# Tuning a nanobody against an archaeal ArsR-family regulator

The starting design is a nanobody modelled against an archaeal transcriptional regulator of the ArsR family, its three CDR loops and part of its framework meeting a patch of helices and loops.

Target: MKVLISTIWKGSAVIQAIKLFSPNKVFFIADEPVEDIRNNSINMIKEIFPNLEYKTVPTKIYDIVGIAKSVMDIIESETGNEIIVHISEGRKTMSLGLLFGAYVKRELVSSAYYITEETNTPIQLPLVKLKLSKQKKGLLQKIDENITSISELAKKLKIKAPTVYVHMKELRDDGFLNKENKLTEIGRIILLNN

Starting nanobody: QVQLQESGGGLVQPGGSLRLSCAASGLTGSIYLMSWYRQAPGKERELVATTLGGTDFTQYADSVKGRFTISRDNAKNTVSLQMNSLKPEDTAVYYCNLLENLGYKLERYWGQGTQVTVSS

Modelled complex:
Amino acid sequence: MKVLISTIWKGSAVIQAIKLFSPNKVFFIADEPVEDIRNNSINMIKEIFPNLEYKTVPTKIYDIVGIAKSVMDIIESETGNEIIVHISEGRKTMSLGLLFGAYVKRELVSSAYYITEETNTPIQLPLVKLKLSKQKKGLLQKIDENITSISELAKKLKIKAPTVYVHMKELRDDGFLNKENKLTEIGRIILLNN
Amino acid sequence: QVQLQESGGGLVQPGGSLRLSCAASGLTGSIYLMSWYRQAPGKERELVATTLGGTDFTQYADSVKGRFTISRDNAKNTVSLQMNSLKPEDTAVYYCNLLENLGYKLERYWGQGTQVTVSS
Repeated sequence: MKVLISTIWKGSAVIQAIKLFSPNKVFFIADEPVEDIRNNSINMIKEIFPNLEYKTVPTKIYDIVGIAKSVMDIIESETGNEIIVHISEGRKTMSLGLLFGAYVKRELVSSAYYITEETNTPIQLPLVKLKLSKQKKGLLQKIDENITSISELAKKLKIKAPTVYVHMKELRDDGFLNKENKLTEIGRIILLNN
Repeated sequence: QVQLQESGGGLVQPGGSLRLSCAASGLTGSIYLMSWYRQAPGKERELVATTLGGTDFTQYADSVKGRFTISRDNAKNTVSLQMNSLKPEDTAVYYCNLLENLGYKLERYWGQGTQVTVSS
């Protein structure tokens, strides 16, 4: 089966994606409550392509972490299917949430696309695996639990304090922690992956 | 205000042809989508054919594919439906529909409809 996971606004790029990829199922990453313009676009798409399965997934437009979580759940539920991600429409934060969710579940995603407005040309987007080693993820998890002293982290994780220091620096350098050693949005997203 | 002027309906024998036309006037934005719908007595309205503004995209209901052709004239803001090999089950009121892009808003407009009757 072929699954399209897509942002949605006016629907033109989504119509082109459906024509191009011929999916069996379409997930719309939409707002909560769904604005009239998106609802009208979804209904138009259903009329144009009446033989597809459709699901609308409500999200908060500016909640990149929540959007990524919803997308990760969809990708996991569709394991074994060909999964195509499409991000041409809607708010940029919705597109970023969709992509970050796909990056965490990279091994389950077939491809990602943007369709140009000017020529309706598909541009394949790069997909990379967003992951952390088990030890760095464990460290990030303890920091999320408000355990922030290097000595206590070393004790809890059963590793040497210099190793904790190096891993914390790497987590900051890689964008999982900020300057204040608090989780970034990407740090929160990576912890949602089991 | 946007107005849609439909023409070309009528009575035709099975196997015959008709060409419907719909001209849009009063647009303040751009044409996002133009479509033909139909409604037979006692049935729900159904999409027959559609085209996107600014593209060559077309899509047809399965019941008319290969027999009907939608085309547009962007200079005249006109959409046409060439209907060939007409069947009695094509008998319906045919409606032009336009989706106007006003920026943050899409506005939908309907024509008054034109009757197509296919009868021997």

Residues are numbered sequentially along each chain, with no antibody numbering scheme. Every structure and change in binding here comes from a computer model, and none is measured.

The nanobody's CDR3 gathers around the target's loop residue K10, while CDR1 touches the target's K10, S12 and M44. CDR2 lies against the target's S12, I15, K19, I48 and F49, and the framework reaches its E47 and I48. Each step makes substitutions in the best design so far and is compared with it.

1. What do L52F, F57Y and L99M do together? In the nanobody, L52 rests on the target's S12, F57 lies against its I15, K19, I48 and F49, and L99 grazes its M44. The variant ranks far worse, and the model cannot place it reliably. Extra bulk in CDR2 may be the trouble, but no single substitution can be blamed.

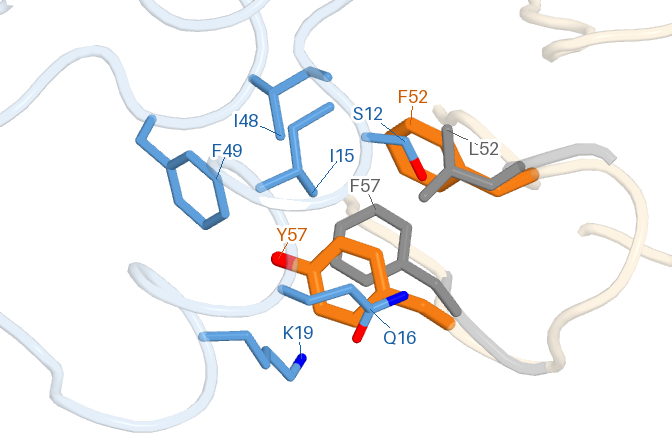
F57Y and L52F laid onto the earlier pose near target S12, I15, K19, I48 and F49, with old side chains gray, new ones orange and target residues blue. The close-ups each come from a single predicted structure, whose polar contacts are dashed; only those that persist from model to model count as bonds in the text.

2. How about N101G, which removes a CDR3 side chain that hydrogen-bonds to the target's K10? It is predicted to diminish binding sharply, and no dependable pose emerges. Glycine probably costs that bond and loosens the loop as well.

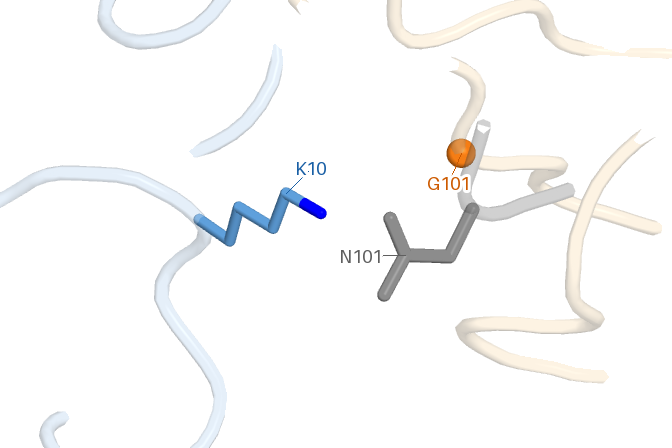
N101G beside target K10.

3. Can the aromatic pair L33Y and N101W fit? The nanobody's L33 sits against the target's M44, and N101 bonds to the target's K10. This is expected to be a much weaker binder, with no trustworthy placement. Either ring could crowd the interface.

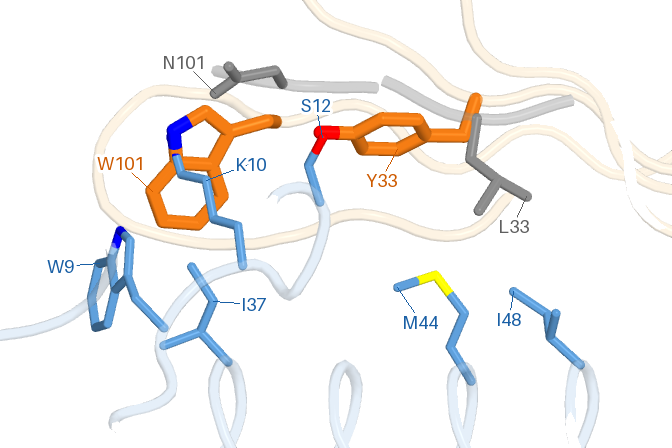
L33Y and N101W laid onto the earlier pose near target W9, K10, S12 and M44.

4. What happens with L52N, where the leucine leans on the target's S12? The design ranks far worse, and its position on the target becomes uncertain. Asparagine is close to leucine in size but polar, which suggests that this spot needs a hydrophobic surface.

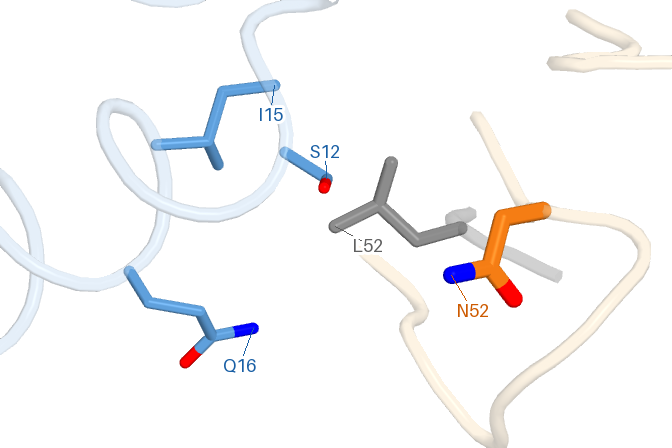
L52N near target S12, I15 and Q16.

5. What comes of combining T50P, L52K and G103T? The nanobody's T50 touches the target's I48, L52 touches its S12, and the G103 backbone hydrogen-bonds to its K10. Predicted binding falls steeply, leaving no reliable pose. Losing L52 again may be enough, though proline or threonine could also distort the backbone.

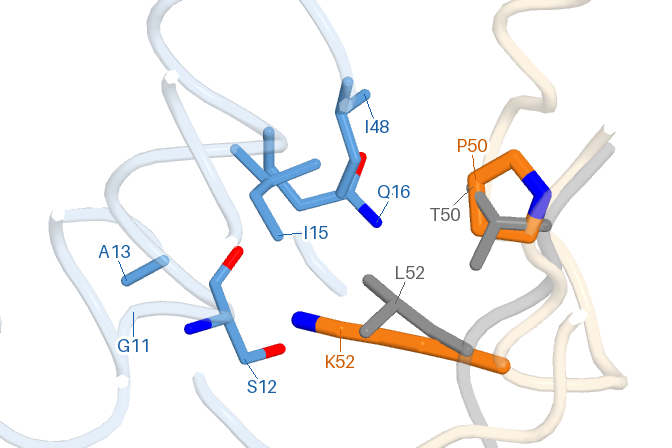
L52K and T50P laid onto the earlier pose near target S12, I15, Q16 and I48.

6. How do L33R and L106I fare, replacing leucines that lie against the target's M44 and K10, respectively? The pair ranks much worse, and the model finds no convincing arrangement. A charged arginine seems poorly suited to methionine, although its effect cannot be separated from the isoleucine's.

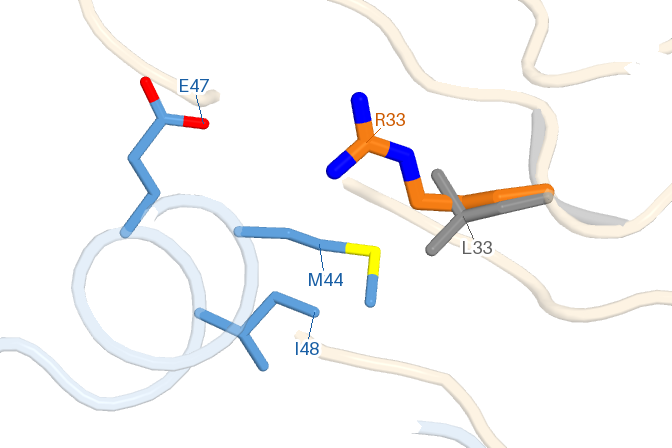
L33R laid onto the earlier pose near target M44, E47 and I48.

7. Does F57L suit the patch of target I15, K19, I48 and F49 that the phenylalanine covers? A far weaker binder is expected, again without a credible pose. Leucine is also hydrophobic, but it probably cannot span the patch as the flat ring does.

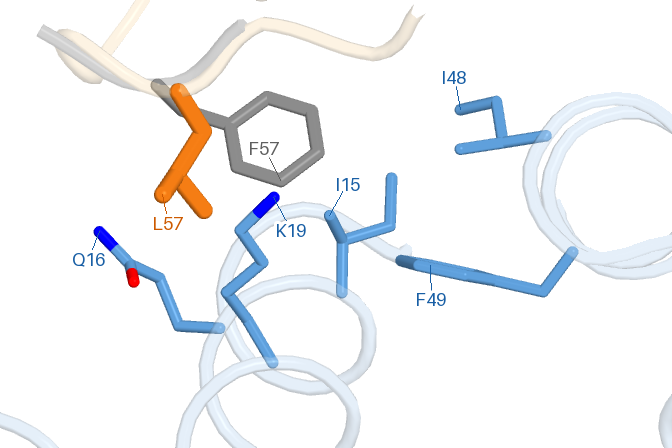
F57L among target I15, Q16, K19, I48 and F49.

8. What does N101D do at the hydrogen bond to the target's K10? It is predicted to boost binding, and the variant becomes the best design so far. The aspartate nestles against that lysine and forms a salt bridge. It keeps asparagine's shape while adding a complementary charge, the likely source of the gain.

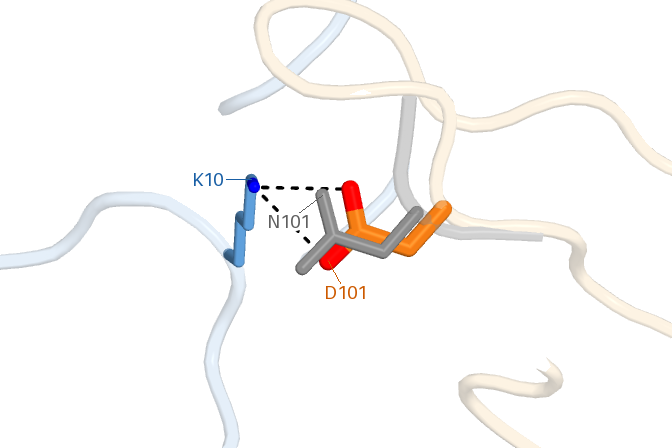
N101D beside target K10.

9. What about L99Y with Y104D? The nanobody's L99 now rests on the target's M44, while Y104 only brushes its W9 and I37. The pair ranks better and is carried forward. Y99 stays on the target's M44, and D104 skims its I37. The nanobody's R108 gains a salt bridge to the target's E47, as framework Y37 and L47 stop packing against that glutamate. The new bridge or a broader ring over the methionine may help, but neither substitution is tested alone.

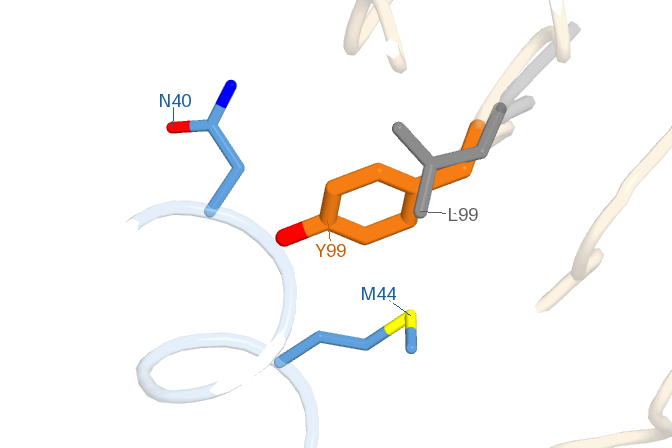
L99Y near target N40 and M44.

10. How does the design respond to T55S and L106Y? Its T55 touches the target's N120, while L106 lies against the target's K10 and hydrogen-bonds through its backbone to N40 there. It is expected to be a weaker binder. S55 bonds to the target's Q16, and Y106 bonds to the target's K10 backbone and reaches its I37. The nanobody's T58 backbone also bonds to the target's K19. However, the N40 bond goes, along with the packing of nanobody Y32 and D101 on target K10 and of L52 on target S12. The new hydrogen bonds apparently do not repay these losses.

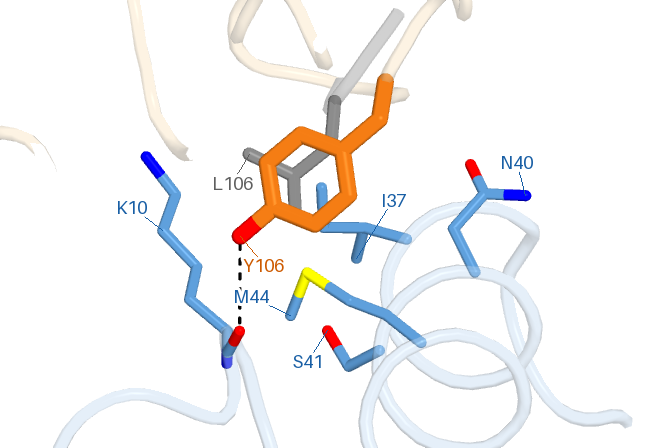
L106Y near target K10, I37, N40 and M44.

11. How does a larger ring, F57W, do where phenylalanine meets the target's I15, K19, I48 and F49? It ranks far worse. Tryptophan touches the same residues, and the nanobody's Q59 even gains a hydrogen bond to the target's I48 backbone, so the contacts do not explain the drop. With leucine also faring badly, the site seems particular about shape.

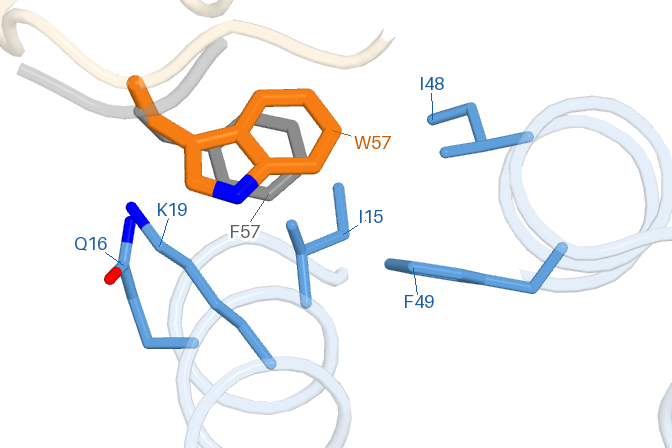
F57W among target I15, Q16, K19, I48 and F49.

12. What follows from L52N plus D101N, replacing a leucine on the target's S12 and the aspartate paired with its K10? Together they are predicted to diminish binding greatly. N52 merely grazes the target's Q16, and N101 trades the salt bridge for a hydrogen bond. Both probably contribute, given steps 4 and 8.

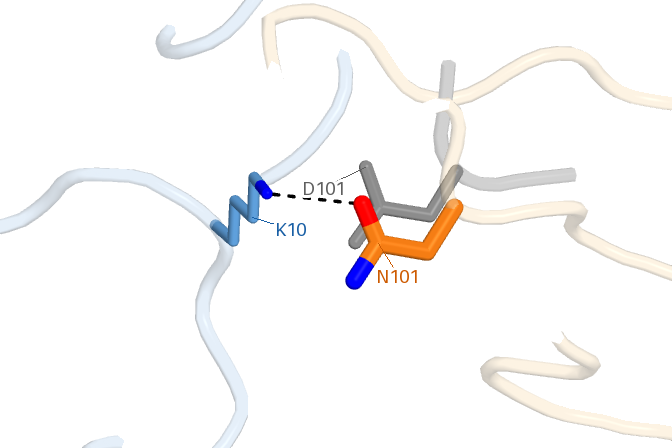
D101N beside target K10.

13. What do Y32F, G103P and K105G bring? The nanobody's Y32 hydrogen-bonds to the backbone of target K10, G11 and S12 and lies against target K10, S12 and M44. The G103 backbone bonds to the target's K10, and K105 brushes its I37. The trio is predicted to boost binding and becomes the best design so far. F32 gives up the hydrogen bonds but keeps the packing and extends it to the target's G11. P103 and G105 make only glancing contact. The nanobody's L102 takes over the backbone bond to target K10, and L106 reaches target M44. Proline and glycine may reshape CDR3 favorably, though the credit belongs to the set.

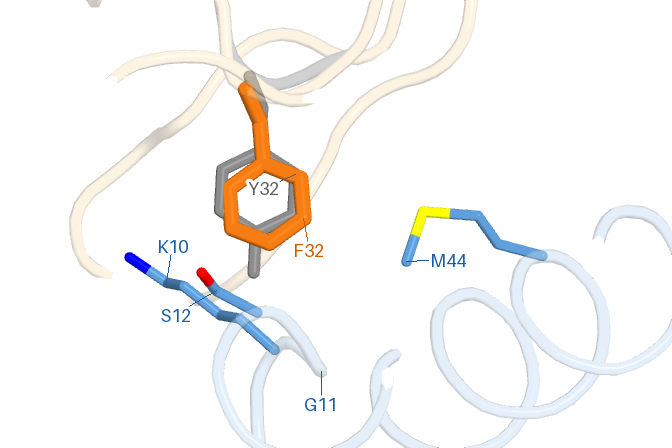
Y32F near target K10, G11, S12 and M44.

14. Does L106V matter, given that the leucine touches the target's K10 and M44 and makes a backbone bond to its N40? The variant ranks about the same and is not kept. Valine holds that bond and rests on the target's K10 and N40, but leaves its M44. The nanobody's Q59 and D101 also stop packing on target I48 and K10, respectively. A smaller aliphatic side chain seems tolerable here.

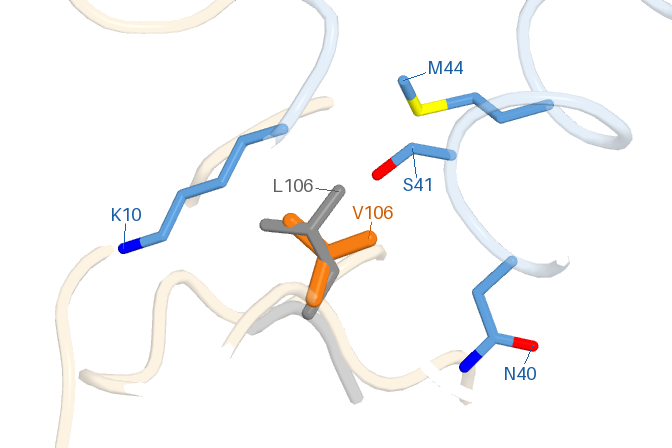
L106V near target K10, N40, S41 and M44.

15. And L106F, in place of the same leucine between the target's K10, N40 and M44? It is expected to be a weaker binder. The ring touches the target's K10 and I37, losing M44 and the N40 bond. The nanobody's D101 no longer packs on target K10, although L52 and T58 gain contacts with target Q16 and K19. Valine keeps the N40 bond while both aromatic variants lose it, so a ring may pull this backbone out of position.

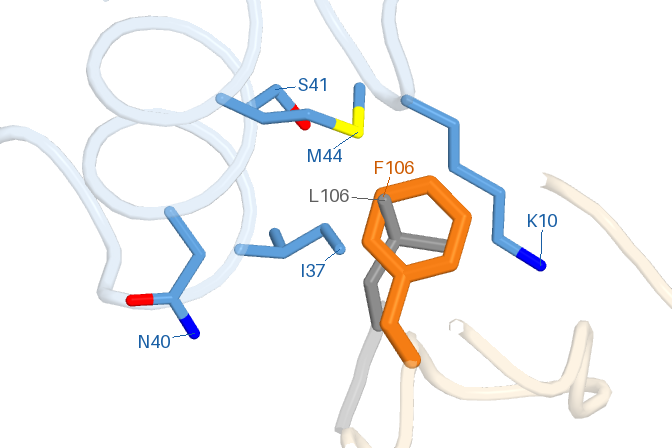
L106F near target K10, I37, N40 and M44.

The best design overall comes from step 13 and carries Y32F, L99Y, N101D, G103P, Y104D and K105G. It ranks far better than the start, and the model is confident in its interface.

Final nanobody: QVQLQESGGGLVQPGGSLRLSCAASGLTGSIFLMSWYRQAPGKERELVATTLGGTDFTQYADSVKGRFTISRDNAKNTVSLQMNSLKPEDTAVYYCNLYEDLPDGLERYWGQGTQVTVSS

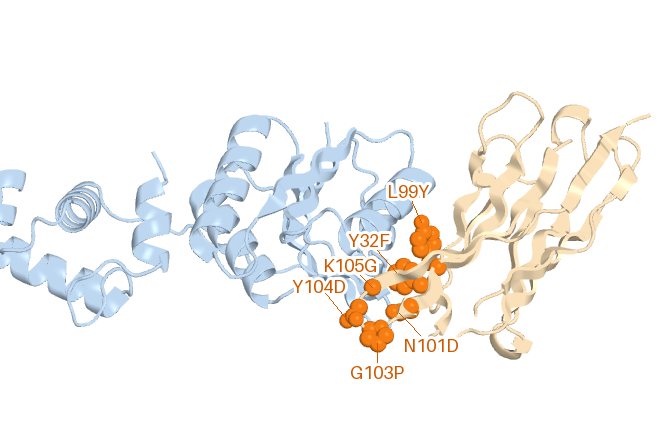
The final complex, with the target pale blue, the nanobody pale orange and side chains that differ from the start as orange spheres.

For this target, the predictions favor an aspartate at nanobody position 101 to pair with the target's K10, supported by a CDR3 backbone bond. They favor phenylalanine at 57 over the target's I15, K19, I48 and F49, and leucine at 52 against its S12 and I15. The best design covers the target's M44 with F32, L33, Y99 and L106, and meets its E47 with Y37 and R108, though the case for these mostly rests on contacts and combined substitutions. Position 106 does best with leucine or valine, its backbone bonded to the target's N40. The predictions argue against asparagine at 52, a smaller or larger replacement at 57, glycine at 101 and an aromatic ring at 106.